Engineer: The target is a DUF4031 domain-containing protein from Bacteria, and the binder is a nanobody. Both chains are numbered sequentially.
Target sequence: MAVYVDRARHPFRGMMMCHMLADSLDELHAMALAIGMKREWFQPISTPHYDLDVELRAMAVERGAIEIDRKRTVQIIREWRKMKLRSADIPVRMI
Starting binder, the first parent sequence: DVQLVESGGGLVQPGGSLRLSCAASESIAGILIMAWYRQGPGEQRELVAVILRDGHSNYADSVKGRFTISRDNAKNMVYLLMSNLRPEDTAVYYCNRGRPTPWGQGTQVTVSS

Backbone model:
């Protein structure tokens, strides 16, 4: 259903970065393509995500990504962990 | 849940054109992401085009400049106009709303050499 951007503000080379998450890999990759990101920027380890700078974050929100707080972010991370434990070494993106 | 039915595939010569249709069972006006995917023989399904609720679209590099995705919210339709088709475009094409729902049967596109 949805693509999310959190409120993390981690510095990287003078930029403030946040995470883009989703309920599924298909939604995540589709939004990433839509805002002009490259597939190789995908971070599959831990919780699947893309790192967005301020401009990409604004673009994602303008195009329908939902801004989330820390509580919601933790819930999404927990859901991904449950899927990974059930799937072991088979990522969700293979379906 | 929205049901999506793909159609419009067929046999076409290299350099030809074809328009795929995706009919939705419910309104798509509120659906954020509509996308086309394809799966060739022995390959993984790949994302080829995306269109957002606001009409913004983008394409995989392999089809850029040759394919056009569009959506008609009034008719609950998503389209993929394919031009200058090549044998490597041969695949089953799927429409999906970018979430883990059952995939449809797809529509076969075959570009003869």
């Amino acid at each position: 259903m949805a693509v999310y951007v959190d409120r993390a503000r981690h510095p990287f080379r003078g930029m403030m970065m946040c995470h883009m998450l989703a309920d599924s890999l298909d939604e995540l990759h589709a939004m990433a393509l839509a805002i002009g990101m490259k597939r190789e920027w995908f971070q599959p380890i831990s919780t699947p995500h893309y790192d967005l700078d301020v401009e990409l974050r604004a673009m994602a929100v303008e195009r329908g990504a939902i801004e989330i707080d820390r509580k919601r972010t933790v819930q999404i991370i927990r859901e991904w962990r449950k899927m990974k434990l059930r799937s072991a070494d088979i990522p969700v993106r293979m379906i | 849940d929205v049901q999506l039915v793909e159609s419009g595939g067929g046999l076409v010569q290299p350099g030809g054109s074809l328009r795929l249709s995706c009919a939705a069972s419910e309104s798509i006006a509120g659906i954020l992401i509509m996308a086309w995917y394809r799966q060739g023989p022995g390959e993984q399904r790949e994302l080829v085009a995306v269109i957002l609720r606001d009409g913004h679209s983008n394409y995989a590099d392999s089809v850029k400049g040759r394919f056009t995705i569009s959506r008609d919210n009034a008719k609950n339709m998503v389209y993929l106009l394919m031009s200058n088709l090549r044998p490597e475009d041969t695949a089953v094409y799927y429409c999906n709303r970018g979430r883990p729902t059952p995939w449809g049967q797809g529509t076969q596109v075959t570009v003869s050499s």
The structures are computed, and each effect is inferred by comparing a prediction model's scores for the interface, not measured. The first step is H56R, in CDR2. Characterise the binding outcome.

Analyst: Strongly impaired binding, by prediction, so the parent sequence stays. In the parent, the binder's H56 touches the target's A34 and R63, and its side chain hydrogen-bonds to R63 and to the backbone of A34. With R56 the model settles on no dependable placement. A likely reason is charge: arginine brings a positive group to a spot already facing the target's positive R63.

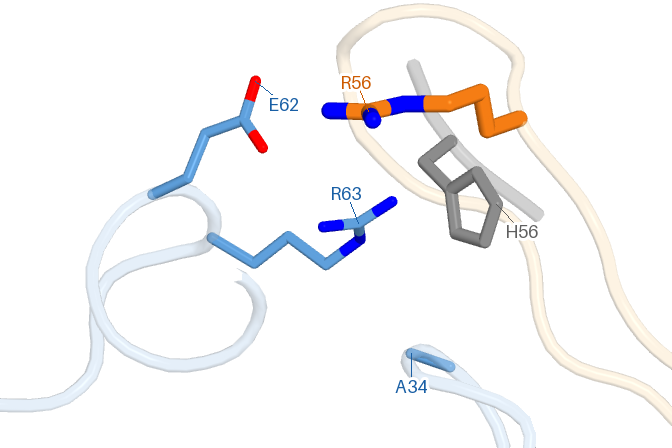
H56R in close-up, with the old side chain in gray, the new one in orange and the target's A34, E62 and R63 in blue. Only one of the repeated predictions is pictured each time, with dashes for its possible hydrogen bonds; the text follows the consensus of the predictions, so the two can differ.

Engineer: The next step pairs two substitutions, L52N in CDR2 and R99P in CDR3. Do they make this binder a better binder?

Analyst: No, a much worse one is predicted, and neither is kept. L52 rests against M31, A34 and the R63 side chain of the target, while R99 lies against its E27. The changed pair gives no reliable pose, so the new contacts are unknown. Asparagine is polar where leucine offered a greasy surface to M31 and A34, which may contribute, but the two effects can't be separated.

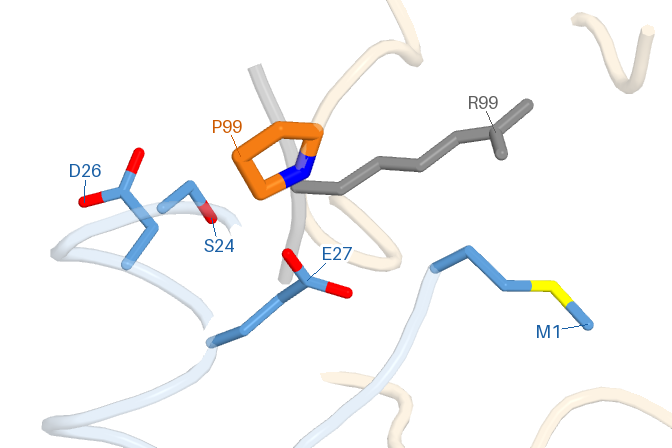
R99P laid onto the earlier design's pose, with the target's M1, S24, D26 and E27.

Engineer: Another pair: I33T in CDR1 with L52V in CDR2. Explain how they change binding to the target.

Analyst: Together they are expected to erode it, so the parent sequence stands. T33 still touches the target's A30, as I33 does. V52 keeps only R63 and gives up M31 and A34. The binder's D54 gains a salt bridge with R63, yet that doesn't make up the difference. Both new side chains are smaller, and the likely cost is lost nonpolar contact, though the pair doesn't show which matters more.

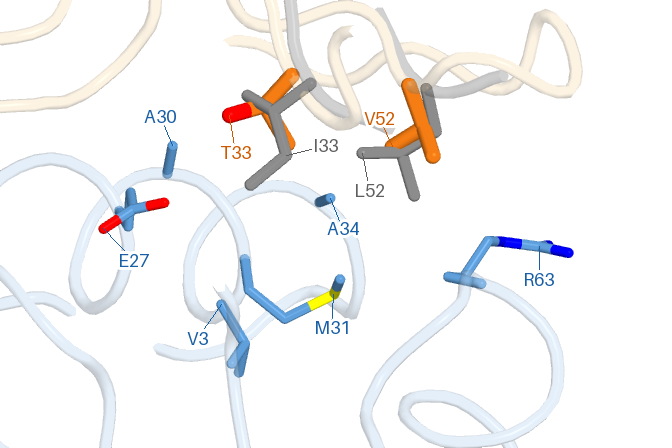
I33T and L52V in close-up, with the target's V3, E27, A30, M31, A34 and R63.

Engineer: Now CDR3, with G98D and R99Y together. Do they make this binder a weaker binder of the target?

Analyst: Yes, far weaker in the prediction, and the pair is dropped. G98 works through its backbone, which hydrogen-bonds to the target's S24 and to the backbone of E27. R99 lies against E27. With both residues changed, the model commits to no single arrangement. Aspartate would bring a negative charge close to the negative E27, a plausible source of trouble, but R99Y could share the blame.

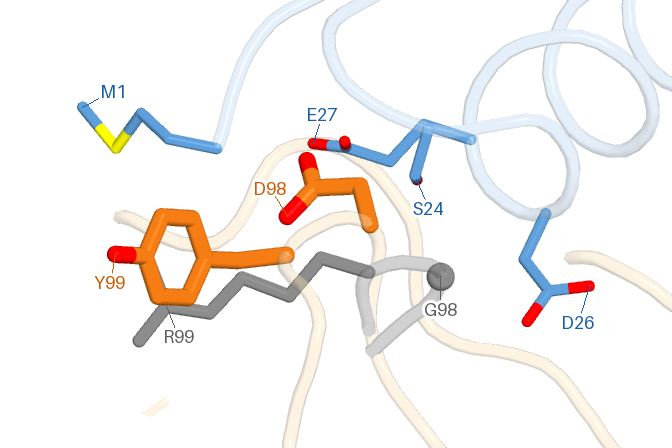
G98D and R99Y laid onto the earlier design's pose, with the target's M1, S24, D26 and E27.

Engineer: Back in CDR2, D54S. Would you be able to tell me whether it damages the interface between this binder and the target?

Analyst: Yes, binding likely suffers, and D54 stays. In the parent, D54 only just reaches the target's R63, and S54 has no lasting contact with the target at all. Serine is polar but uncharged, so the probable loss is a negative charge near a positive one, an attraction that can matter even without close packing.

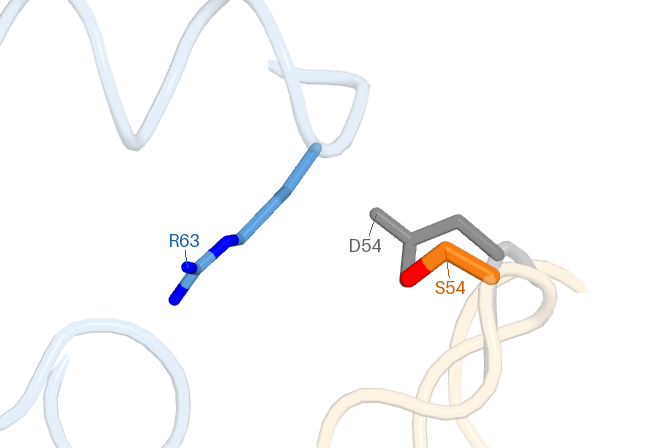
D54S in close-up beside the target's R63.

Engineer: N58Q, also in CDR2. Characterise the binding outcome.

Analyst: Impaired binding, according to the prediction, so N58 is retained. The N58 side chain hydrogen-bonds to the backbone of the target's L33 and rests against that residue. Q58 touches L33 and A34 but loses the hydrogen bond. Glutamine carries the same amide group on a longer side chain, and the extra length probably puts it out of place.

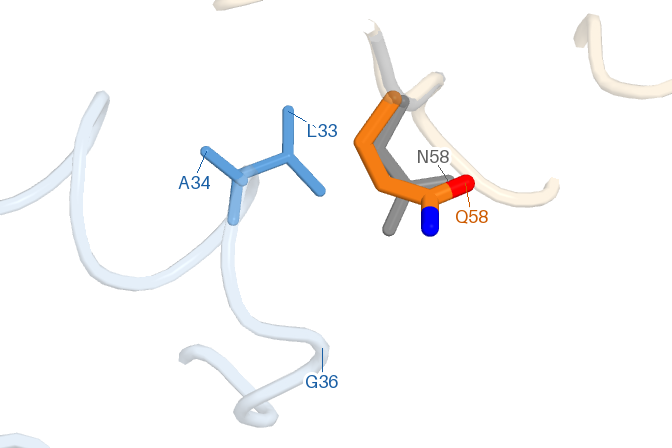
N58Q in close-up, with the target's L33, A34 and G36.

Engineer: Same position, N58L. Does it make this binder a better binder?

Analyst: No, the model expects a much worse one, and the parent sequence is unchanged. Leucine is close to asparagine in size but can't replace its hydrogen bond to the L33 backbone. No trustworthy pose emerges, so L58's contacts can't be read. The inference is that this spot needs polarity, not just a side chain that fills the space.

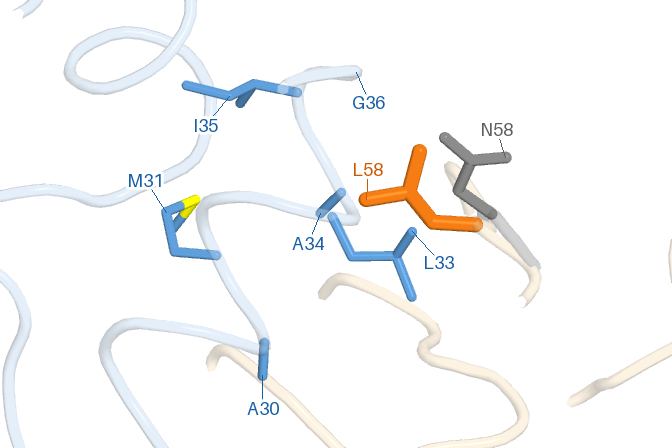
N58L laid onto the earlier design's pose, with the target's A30, M31, L33, A34, I35 and G36.

Engineer: The next step joins L32M in CDR1 to N58A in CDR2. Explain how they change binding to the target.

Analyst: The pair is predicted to erode binding, and neither substitution is carried forward. L32 sits on the target's M31 and G64, whereas M32 shifts to R63. A58 still touches L33, without the hydrogen bond. The binder's H56 also loses its hydrogen bond to R63. Alanine has no polar group to replace asparagine's, which probably hurts, but L32M's share is unclear.

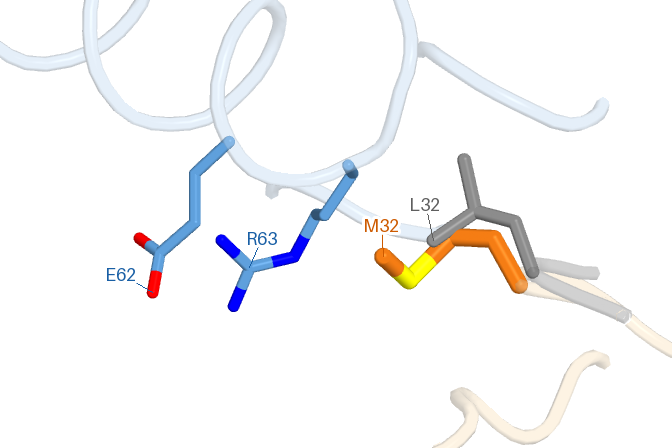
L32M in close-up, with the old binder laid onto the new pose, beside the target's E62 and R63.

Engineer: Y59H, at the end of CDR2. Does it make this binder a weaker binder of the target?

Analyst: No, a stronger one is predicted, so H59 joins the parent sequence. The contacts don't explain why: Y59 grazes the target's L33, and H59 does much the same. Histidine is smaller and more polar than tyrosine, but nothing at the interface shows how that would help.

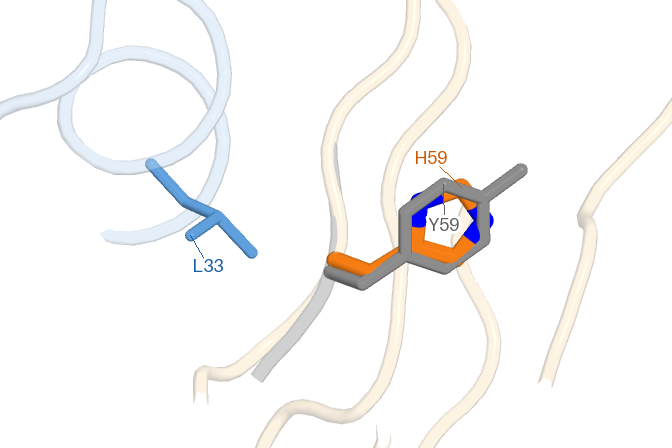
Y59H in close-up beside the target's L33.

Engineer: On that new parent, L52D. Would you be able to tell me whether it damages the interface between this binder and the target?

Analyst: Yes, binding likely suffers badly, and L52 stays. D52 forms a salt bridge with the target's R63 but gives up L52's contacts with M31 and A34. The surroundings shift too. I33 moves from E27 and A30 to M31 and A34, L32 leaves G64, and the binder's Y37 gains a hydrogen bond to the backbone of D26. The opposite charges suit each other, but here they seem not to repay the lost nonpolar contact.

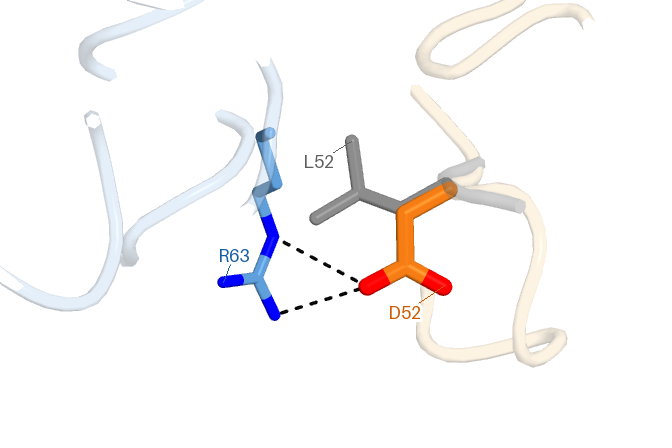
L52D in close-up, with the old binder laid onto the new pose, beside the target's R63.

Engineer: L32R, in CDR1. Characterise the binding outcome.

Analyst: Impaired binding is the prediction, and the parent sequence keeps L32. R32 still touches the target's G64 but loses M31. L52 loses M31 as well, while I33 trades E27 for M31 and P100 picks up E27. A charged side chain is a poor stand-in for leucine against the nonpolar M31, which probably accounts for some of the loss.

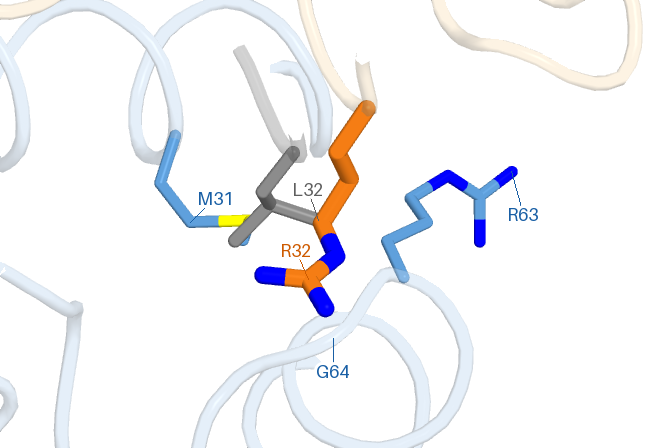
L32R in close-up, with the target's M31, R63 and G64.

Engineer: N58R returns to CDR2. Does it make this binder a better binder?

Analyst: No, a far worse one by prediction, so N58 remains. Its hydrogen bond to the L33 backbone and its contact with that residue are the things at risk, and the model finds no convincing pose with R58. Arginine is polar but much longer and charged, so it probably doesn't fit where the compact asparagine does.

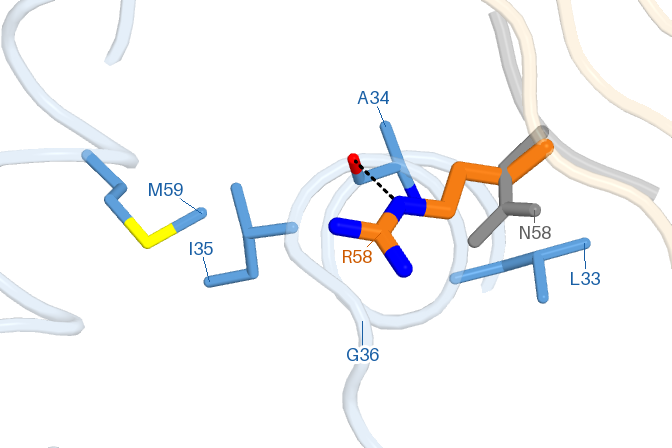
N58R in close-up, with the target's L33, A34, I35, G36 and M59.

Engineer: R99G, in CDR3. Explain how it changes binding to the target.

Analyst: It is predicted to boost binding, and G99 enters the parent sequence. In the current parent, R99 rests on the target's M1. G99 comes only marginally close to M1, S24, D26 and E27, but its neighbours R97 and P100 both gain contact with M1. Removing a bulky side chain probably gives them room to approach.

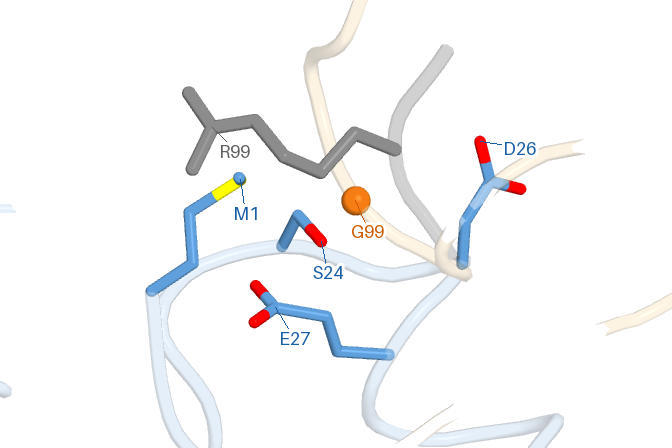
R99G in close-up, with the target's M1, S24, D26 and E27.

Engineer: D54T, on the updated parent. Does it make this binder a weaker binder of the target?

Analyst: Yes, much weaker in the model's view, and D54 is kept. In this parent, D54 forms a salt bridge with the target's R63. T54 merely skims E62 and R63. As with serine earlier, the likely problem is that an uncharged side chain can't replace aspartate's attraction to R63.

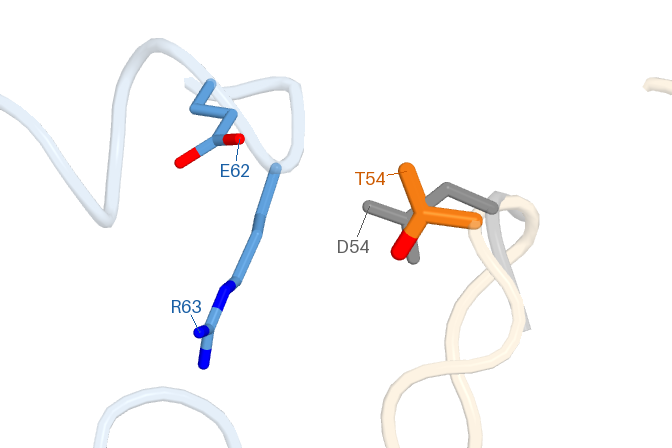
D54T in close-up, with the target's E62 and R63.

Engineer: I31V, in CDR1. Would you be able to tell me whether it damages the interface between this binder and the target?

Analyst: No, binding likely holds, with about the same result predicted, so the parent sequence keeps I31. Neither side chain has a lasting contact with the target. Valine is also nonpolar and only slightly smaller, so little change is unsurprising.

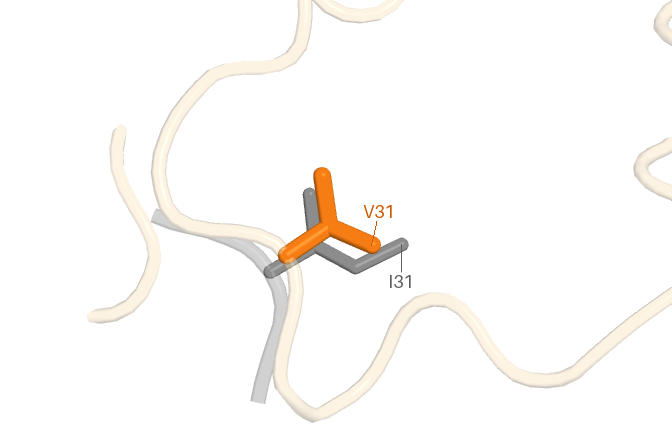
I31V in close-up, with no target residue close enough to be drawn.

Engineer: L52D comes back, now paired with P100K in CDR3. Characterise the binding outcome.

Analyst: Improved binding, by prediction, and both substitutions are carried forward. D52 again pairs with the target's R63 and gives up M31 and A34, while I33 moves onto those two residues. L32 shifts from M31 and G64 to R63. K100 replaces P100's contact with M1 by a hydrogen bond to the M1 backbone, and adds a salt bridge with E27. Two pairings of opposite charge probably help, but P100K has not been tried alone, and the earlier L52D was made before R99G.

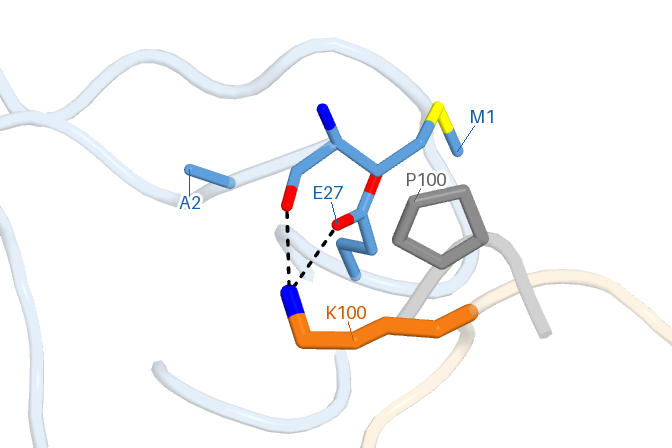
P100K in close-up, with the old binder laid onto the new pose, beside the target's M1, A2 and E27.

Engineer: I33G, in CDR1 of this new parent. Does it make this binder a better binder?

Analyst: No, a far worse one is expected, and I33 stays. I33 now rests on the target's M31 and A34. Glycine has no side chain to cover them, the probable reason the model no longer finds a firm pose.

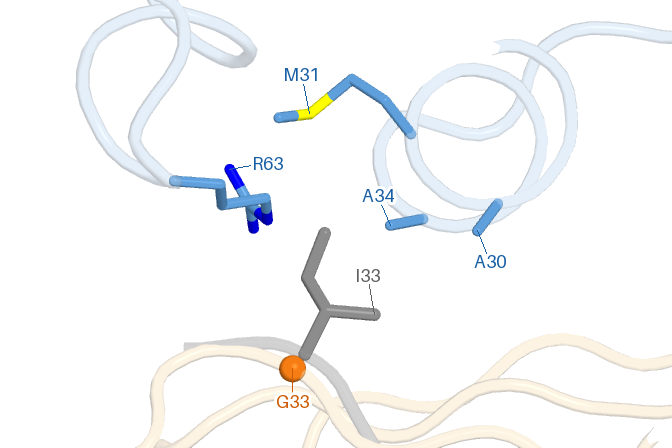
I33G laid onto the earlier design's pose, with the target's A30, M31, A34 and R63.

Engineer: Which sequence stands at the end?

Analyst: The one carrying Y59H, R99G, L52D and P100K, predicted to bind far better than the start.
Final binder: DVQLVESGGGLVQPGGSLRLSCAASESIAGILIMAWYRQGPGEQRELVAVIDRDGHSNHADSVKGRFTISRDNAKNMVYLLMSNLRPEDTAVYYCNRGGKTPWGQGTQVTVSS

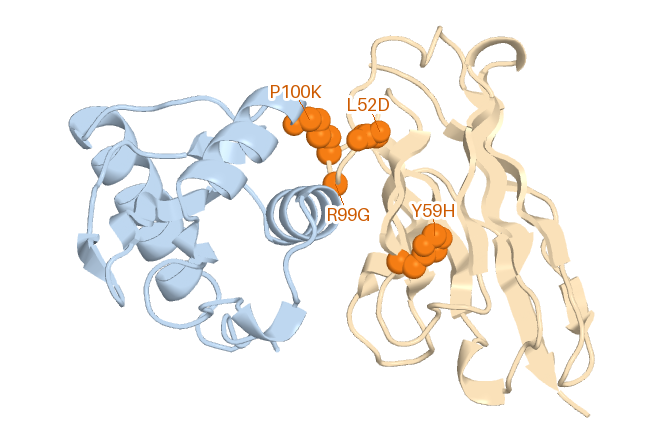
The whole final complex, target in pale blue and binder in pale orange, with the side chains that differ from the start as orange spheres.

Engineer: So what does this target want from a binder?

Analyst: The predictions favor a nonpolar centre with charges matched around it. At position 33, a sizeable nonpolar side chain such as isoleucine covers M31 and A34, and glycine fails. V50 and L47 add nonpolar contact around A30 and L33, though neither was varied. Position 32 favors leucine over arginine; methionine was tried only alongside N58A.

Position 58 wants asparagine, compact and able to hydrogen-bond to the L33 backbone. Glutamine, leucine and arginine all do worse there, and so does alanine in its pair.

Near the target's R63, negative charge is favored and added positive charge, as in H56R, is best avoided. D54 should stay acidic, though it was tested only before D52 arrived. D52 is predicted to help only in the company of K100 and G99, so it should not be copied alone.

In CDR3, a lysine at position 100 suits E27 and the M1 backbone, with the caveat that it arrived together with D52. Glycine at 99 beats arginine, while proline and tyrosine there failed only in pairs. G98 is best left alone, since its one replacement, also in a pair, did badly. Y59H is worth keeping, for reasons the contacts don't reveal.